# Nanobody design against a Paenibacillus putative Se/S carrier protein-like domain

The target was a putative Se/S carrier protein-like domain-containing protein from Paenibacillus, and the sequence used may cover only one domain of it.

Target sequence: MNGTEAEEWLLAFDSTQHALRMEMLMDYLELDIDTCPTPAQITAGCALSIQFQPDDLEAVRTLIRTERIEIRGIFYKQDDQYIQLIESVEE

The binder was a nanobody (VHH) of 121 residues. Positions are numbered sequentially along each chain, with no antibody numbering scheme.

Starting design: EVQLVESGGGLVQPGGSLRLSCAASGRTSSIYITGWFRQAPGKGRELVASITSSDGSTYYPDSVEGRFTISRDNAKRMVYLQMNSLRAEDTAVYYCAALAPVSPNKLVWYWGQGTQVTVSS

Predicted structure:
Amino acid sequence: MNGTEAEEWLLAFDSTQHALRMEMLMDYLELDIDTCPTPAQITAGCALSIQFQPDDLEAVRTLIRTERIEIRGIFYKQDDQYIQLIESVEE
Amino acid sequence: EVQLVESGGGLVQPGGSLRLSCAASGRTSSIYITGWFRQAPGKGRELVASITSSDGSTYYPDSVEGRFTISRDNAKRMVYLQMNSLRAEDTAVYYCAALAPVSPNKLVWYWGQGTQVTVSS
């Protein structure tokens, strides 16, 4: 199956507070991020997501755990489809 | 492009109240979230309230929960921050901010100029 290389990674939130906290933490660490609306494929609401670089995945996962950030999930984009990374049962 | 103008800041006694106002103009229909942030001298900028445009859901950090209330008047394109039971620690510049598109898939915060709130000890 082609499209295994993600073009961008997306951290999706249901909580505005946690999204904004995470944005501030990631910016403090000088990670290259962009805040965006959560794609409709993932949720239809007015929710926030943060795009981040694939090389930063471990830093992102560490922040989520250490700062107890509530997330909807981590996604990557492949052929115009968002695929959720299945890592654990948390969230 | 969204423009925001804050008003209502000032000097207030501990235990007192203030109401901050934020007038929004420009492409206000594209706003996802409006929020109030504050920054005290020597501190980082802190979110103190937010309200979603879609359903009016609100969020507050623990430091202000129960004391601060964000509300909106869509007809007037106004967002308010009611601050009650003010403490010296609430002294800061308060910013209205709106999260809105700069391009189809990128959101940025548009910021007002800030309004000073000083709570005298």

The site on the target combined helical residues (T16, Q17, L20, E23 and M24), strand residues (D34, T35, C36, P37 and L48) and a loop around A47. At the start, the binder's CDR1 placed Y32 against the target's C46 and I33 against T16 and L48, while framework residues F37 and L47 covered M24 and L20 respectively. In CDR3, K106 and L107 met the target's D34 to P37 stretch, and W109 met L20 and E23.

All structures here were computed, and every effect came from comparing predicted interfaces, with nothing measured. Each round altered the incumbent, meaning the best design up to that point, and was judged against it.

Round 1. In this binder, Y32W was predicted to boost binding. The CDR1 tyrosine had packed only against the target's C46, whereas tryptophan kept that contact and also reached P37 and L48. Its larger, two-ring side chain probably covered more of this nonpolar patch, and proline rings are common partners for aromatic faces. The variant became the incumbent.

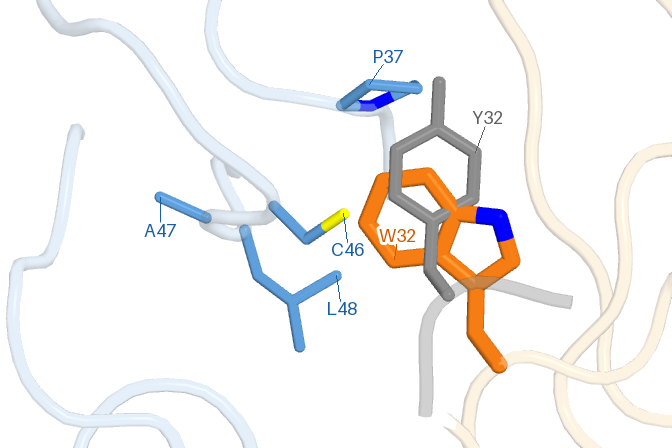
Y32W near the target's P37, C46, A47 and L48, with the old side chain in gray, the new one in orange and target residues in blue. These views use one predicted model apiece and draw its polar contacts as dashes; a bond that most other predictions lack is treated as absent in the text.

Round 2. The predicted effect of L107Y was much weaker binding. The CDR3 leucine had packed against the target's T35, C36 and P37, and its backbone had formed a hydrogen bond with the backbone of T35. With tyrosine, the nanobody could not be placed on the target with any confidence. A backbone bond holds two chains close together, so a long, rigid ring may have been hard to accommodate. L107 was retained.

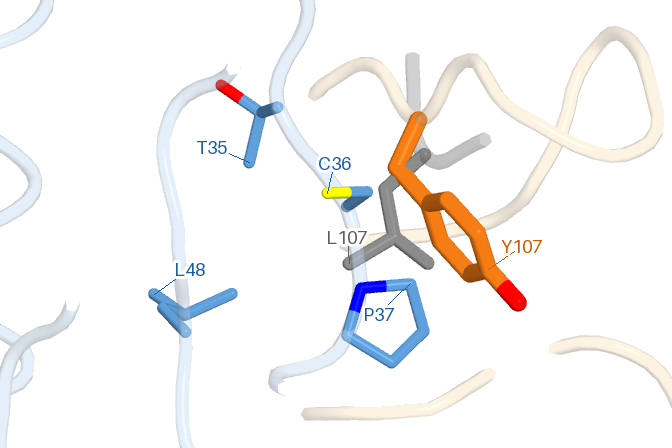
L107Y beside the target's T35, C36, P37 and L48.

Round 3. The L99P variant was predicted to bind far less strongly than the incumbent. L99, near the start of CDR3, had rested against the target's L48, and the proline variant had no reliable binding position. Proline lacks leucine's reach, restricts the backbone and has no amide hydrogen to donate. It may therefore have disturbed the loop as well as removing a nonpolar contact. The change was dropped.

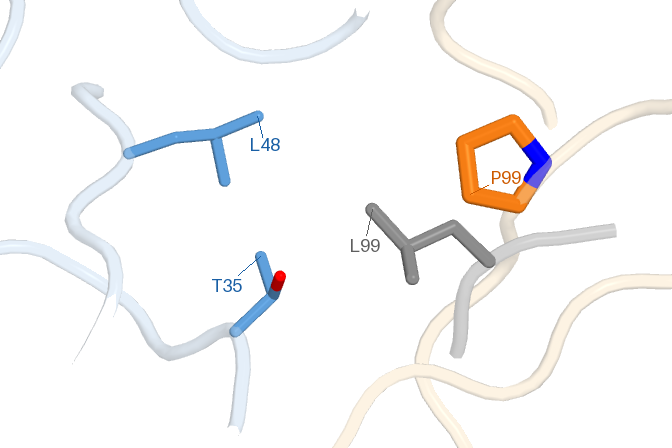
L99P with the target's T35 and L48.

Round 4. Under L99I, the modelled affinity moved downward. Isoleucine packed against the target's T35 in place of L48. Elsewhere, the binder's W111 gained contact with M24, but I33 lost its packing on L20 and K106 lost its packing on D34. Isoleucine is the same size as leucine but branches closer to the backbone, and that difference in shape seems to have shifted the wider interface. Leucine stayed.

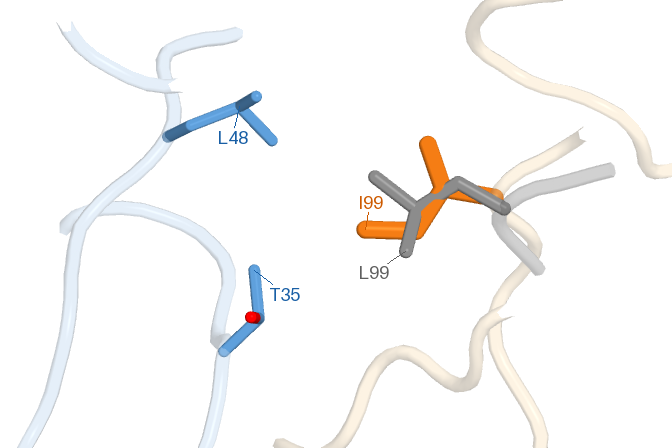
L99I with the target's T35 and L48.

Round 5. K106N reduced predicted binding. The CDR3 lysine had lain against the target's D34 and formed a salt bridge with it, while asparagine only grazed D34, T35 and P37. Being shorter and uncharged, it could not replace the charge pairing, which probably accounts for the decline. The incumbent kept K106.

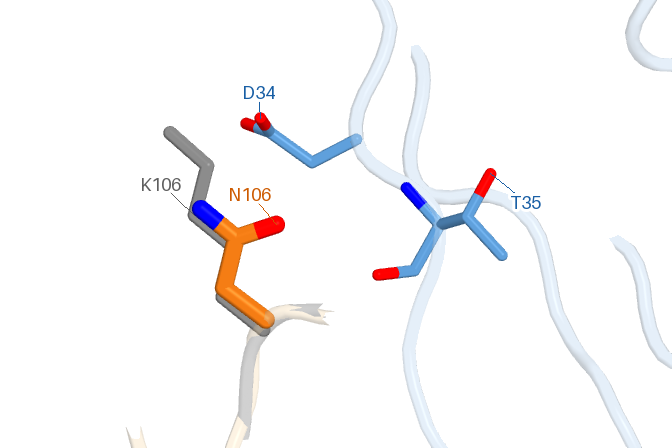
K106N next to the target's D34 and T35.

Round 6. The expected effect of W109I was a large loss of binding. This CDR3 tryptophan had packed against L20 and hydrogen bonded to E23 on the target's helix, and no trustworthy complex emerged with isoleucine. Tryptophan offers both a broad nonpolar face and a ring NH that can donate to a carboxylate. Isoleucine offers less surface and no side-chain donor, so greasiness alone appeared insufficient. The change was not kept.

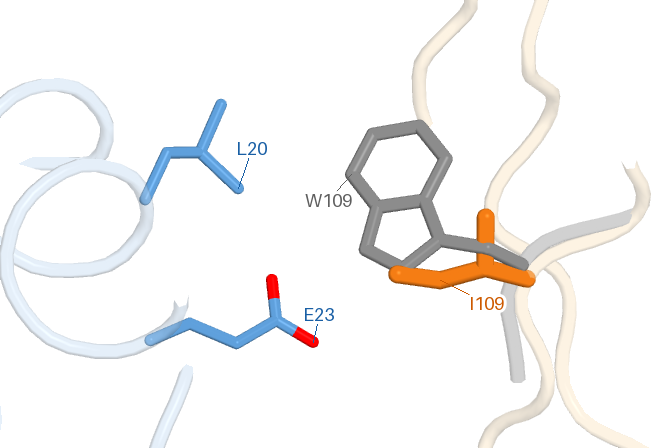
W109I laid onto the earlier design's pose, with the target's L20 and E23.

Round 7. The W32V variant was computed to bind much less strongly than the incumbent. Tryptophan had spanned the target's P37, C46 and L48, but valine held no consistent contact with the target. It is nonpolar, yet was probably too short to reach the patch from CDR1. Together with round 1, this suggested that the position rewarded a large aromatic surface. W32 remained.

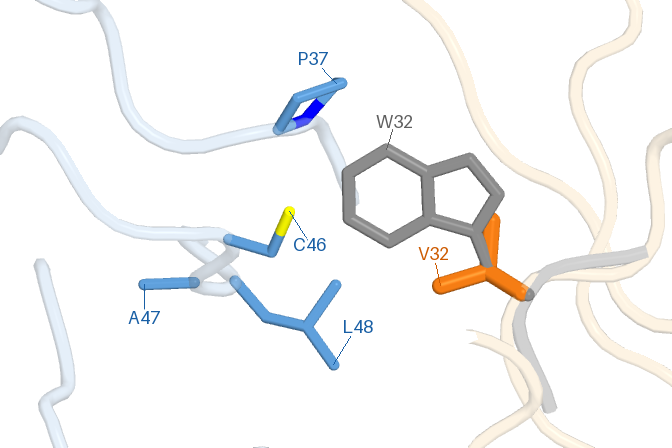
W32V near the target's P37, C46, A47 and L48.

Round 8. Under W109K, the predicted affinity fell steeply. In principle, lysine could have paired with the target's E23, which had accepted the tryptophan's hydrogen bond, but the variant found no dependable placement. A thin, flexible chain is a poor substitute for a flat ring against L20. With round 6, this implied that neither a smaller nonpolar group nor a complementary charge could do the work of W109, which was retained.

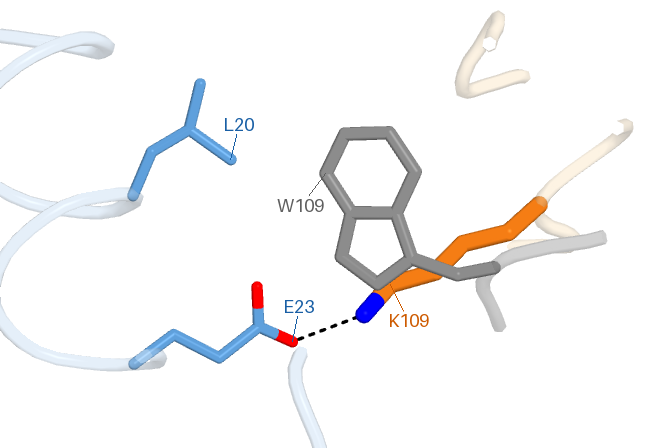
W109K with the target's L20 and E23.

Round 9. In this binder, S50V was computed to boost binding. The CDR2 serine had only brushed the target's L20, and valine packed against it, while the binder's framework residue L47 gave up its own contact with L20. Replacing a small hydroxyl side chain with a branched hydrocarbon probably gave this target leucine a better-matched neighbor, enough to outweigh the lost contact. The variant, carrying W32 and V50, became the incumbent.

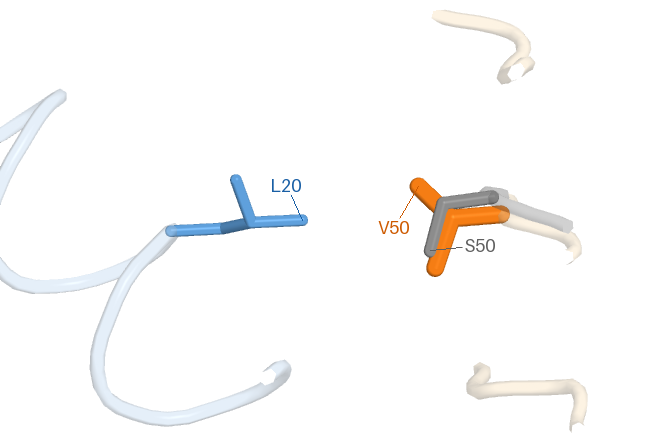
S50V beside the target's L20.

Round 10. The predicted effect of T34M was binding that was neither appreciably stronger nor weaker. Neither threonine nor methionine at this CDR1 position made lasting contact with the target. The longer side chain apparently had nothing on the target to pack against, even though nearby binder residues were part of the interface. The incumbent was unchanged.

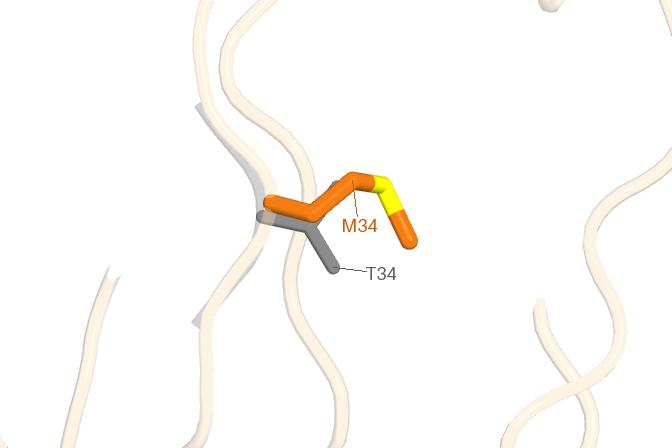
T34M, with no target residue close enough to be drawn.

Round 11. The L107I variant was predicted to bind far less strongly than the incumbent. Leucine's packing on the target's T35, C36 and P37, and its backbone bond to T35, gave way to a complex too uncertain to interpret. Since the two side chains are isomers, excess size could not explain this result. Branching next to the backbone may have spoiled the close fit along the target's strand. Leucine was kept.

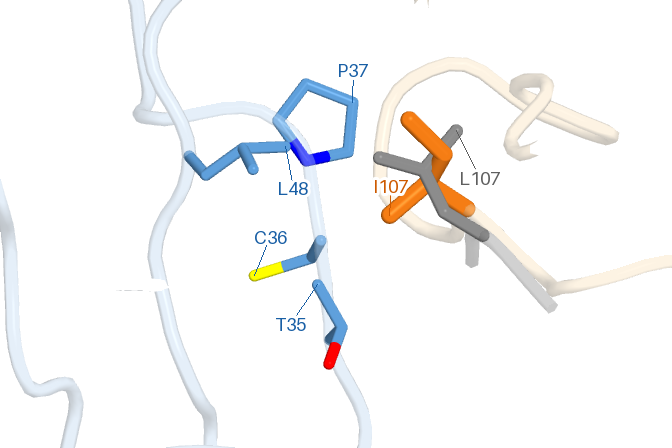
L107I beside the target's T35, C36, P37 and L48.

Round 12. Under Y59L, P104L and N105S together, the computed affinity dropped sharply. Y59 in CDR2 had packed against the target's Q17. In CDR3, P104 had lightly touched P37, and N105 had skimmed T35, C36 and P37. The variant gave no credible binding arrangement. Losing the aromatic contact or loosening the loop by removing its proline could each have mattered, but no change was tested alone, so the cause remained open. All three were discarded.

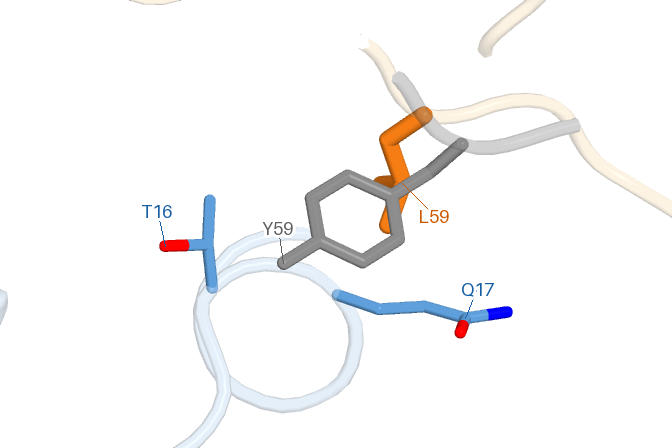
Y59L with the target's T16 and Q17.

Round 13. In this binder, L99Y was predicted to reduce binding greatly. Where leucine had packed against the target's L48, tyrosine left the nanobody without a well-defined position. The ring and its hydroxyl may have been too bulky or too polar for that space. After proline and isoleucine, this was further evidence that the site suited leucine's particular shape, and L99 stayed.

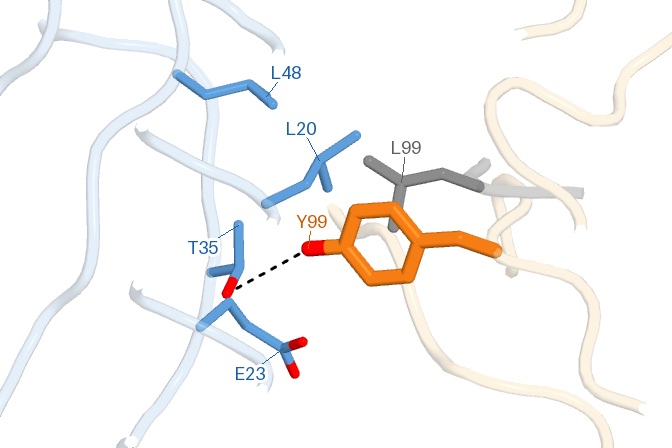
L99Y among the target's L20, E23, T35 and L48.

Round 14. The expected effect of combining N105S, K106R and L107I was much weaker binding. These CDR3 positions had supplied light contact with the target's T35 to P37, the salt bridge to D34 and the backbone bond to T35, respectively. The variant could not be positioned reliably. L107I alone had done similar damage in round 11 and could account for the result, so little was learned about serine at 105 or arginine at 106. None was carried forward.

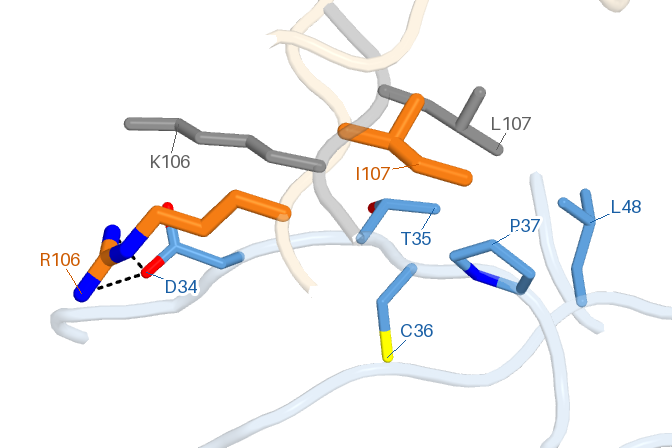
L107I and K106R along the target's D34, T35, C36, P37 and L48.

Round 15. The K106N variant, now made on the design carrying V50, was predicted to bind far less strongly than the incumbent. The change again removed the lysine that packed and paired with the target's D34, and this time no convincing complex was obtained. Both tests pointed to the value of the salt bridge, although the contacts did not explain why the penalty was larger than in round 5. K106 was retained.

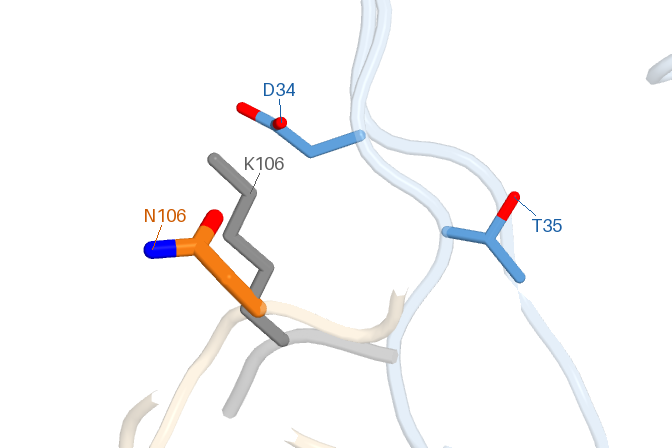
K106N next to the target's D34 and T35.

Round 16. Under L107G, the modelled affinity moved far downward. Glycine could in principle still make the backbone bond to the target's T35, but it has no side chain to cover T35, C36 and P37, and it makes a loop more flexible. The variant's placement was unresolved. With larger, isomeric and smaller replacements all faring badly, the position appeared to need both leucine's bulk and its shape. L107 remained.

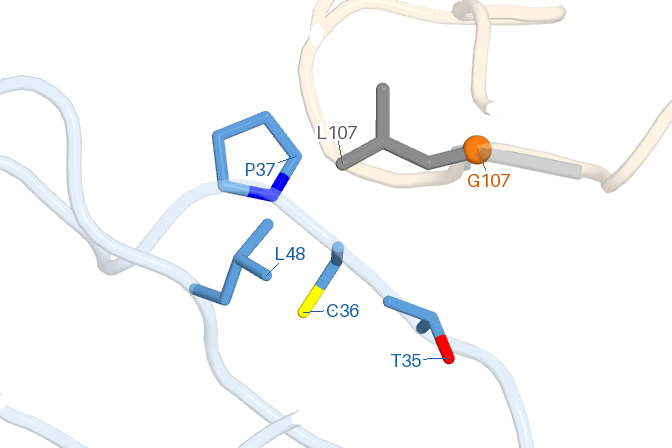
L107G laid onto the earlier design's pose, with the target's T35, C36, P37 and L48.

Round 17. Made together, T52I, S57E and S103T boosted predicted binding. In CDR2, threonine at 52 had made only glancing contact with the target's T16, whereas isoleucine packed against it. Position 57 in CDR2 and position 103 in CDR3 had no persistent target contact before or after. Added nonpolar surface against T16, which carries a methyl group, was a plausible explanation, but T52I was never isolated and the gain belonged to the set. All three changes entered the incumbent.

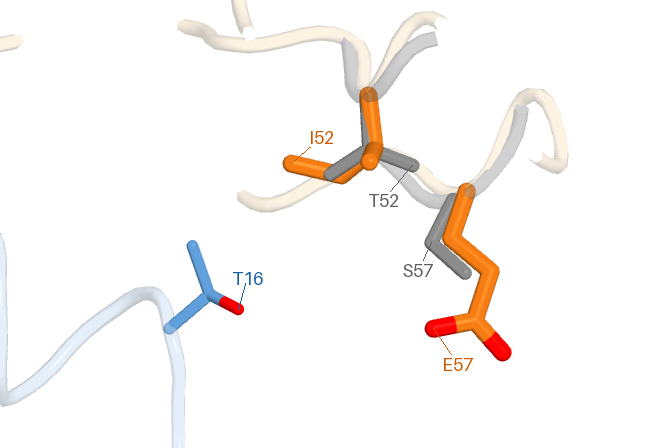
T52I and S57E, with the target's T16.

Round 18. The predicted effect of L99E was weaker binding. Leucine's packing on the target's L48 was lost, and the new glutamate lay close to the target's E23. Trading a nonpolar contact for two neighboring negative charges probably cost both packing and electrostatic fit. The change was dropped.

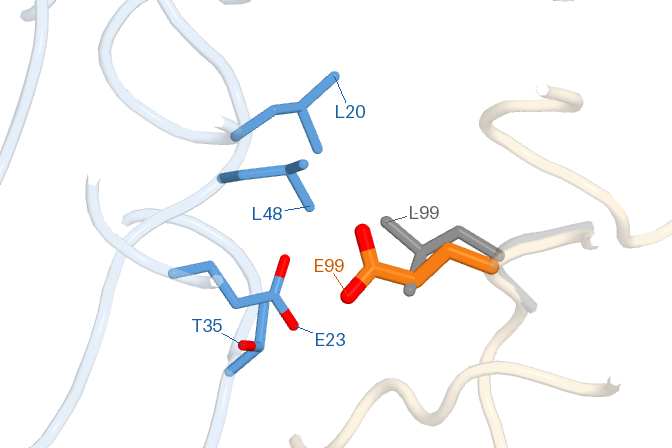
L99E among the target's L20, E23, T35 and L48.

The best design overall came from round 17 and carried Y32W, S50V, T52I, S57E and S103T. It was predicted to bind far more strongly than the starting design, and its interface was modelled with confidence.

Final design: EVQLVESGGGLVQPGGSLRLSCAASGRTSSIWITGWFRQAPGKGRELVAVIISSDGETYYPDSVEGRFTISRDNAKRMVYLQMNSLRAEDTAVYYCAALAPVTPNKLVWYWGQGTQVTVSS

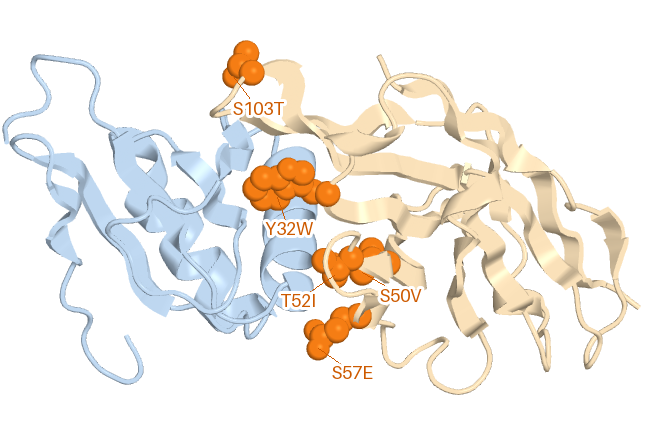
The whole final complex, with the target in pale blue, the binder in pale orange and side chains that differ from the start as orange spheres.

Along the target's strands and loop, the predictions favored a large aromatic at binder position 32, where tryptophan finally covered P37, A47 and L48. They favored leucine at 99 against L48, and leucine at 107 against T35, C36, P37 and L48, with its backbone bonded to T35. The target's D34 was best served by a long, positively charged partner, supplied by K106.

On the helical side, the predictions favored tryptophan at binder position 109, packing on L20 and hydrogen bonding to E23, and a small nonpolar side chain such as V50 against L20. Isoleucine at 52 against T16 was favored only as part of a combined change. The binder's I33 on L20, F37 and L47 on M24, Y59 on T16 and Q17, and a backbone hydrogen bond from Y60 to Q17 completed the interface, though none of these was varied alone.

The predictions argued against a small side chain at binder position 32, a short neutral one at 106, an acid at 99 near the target's E23, and isoleucine or lysine in place of W109. They also disfavored every replacement tried for L99 and L107, even isoleucine. Overall, they favored preserving those CDR3 contacts and extending nonpolar packing from CDR1 and CDR2 positions already within reach of the target.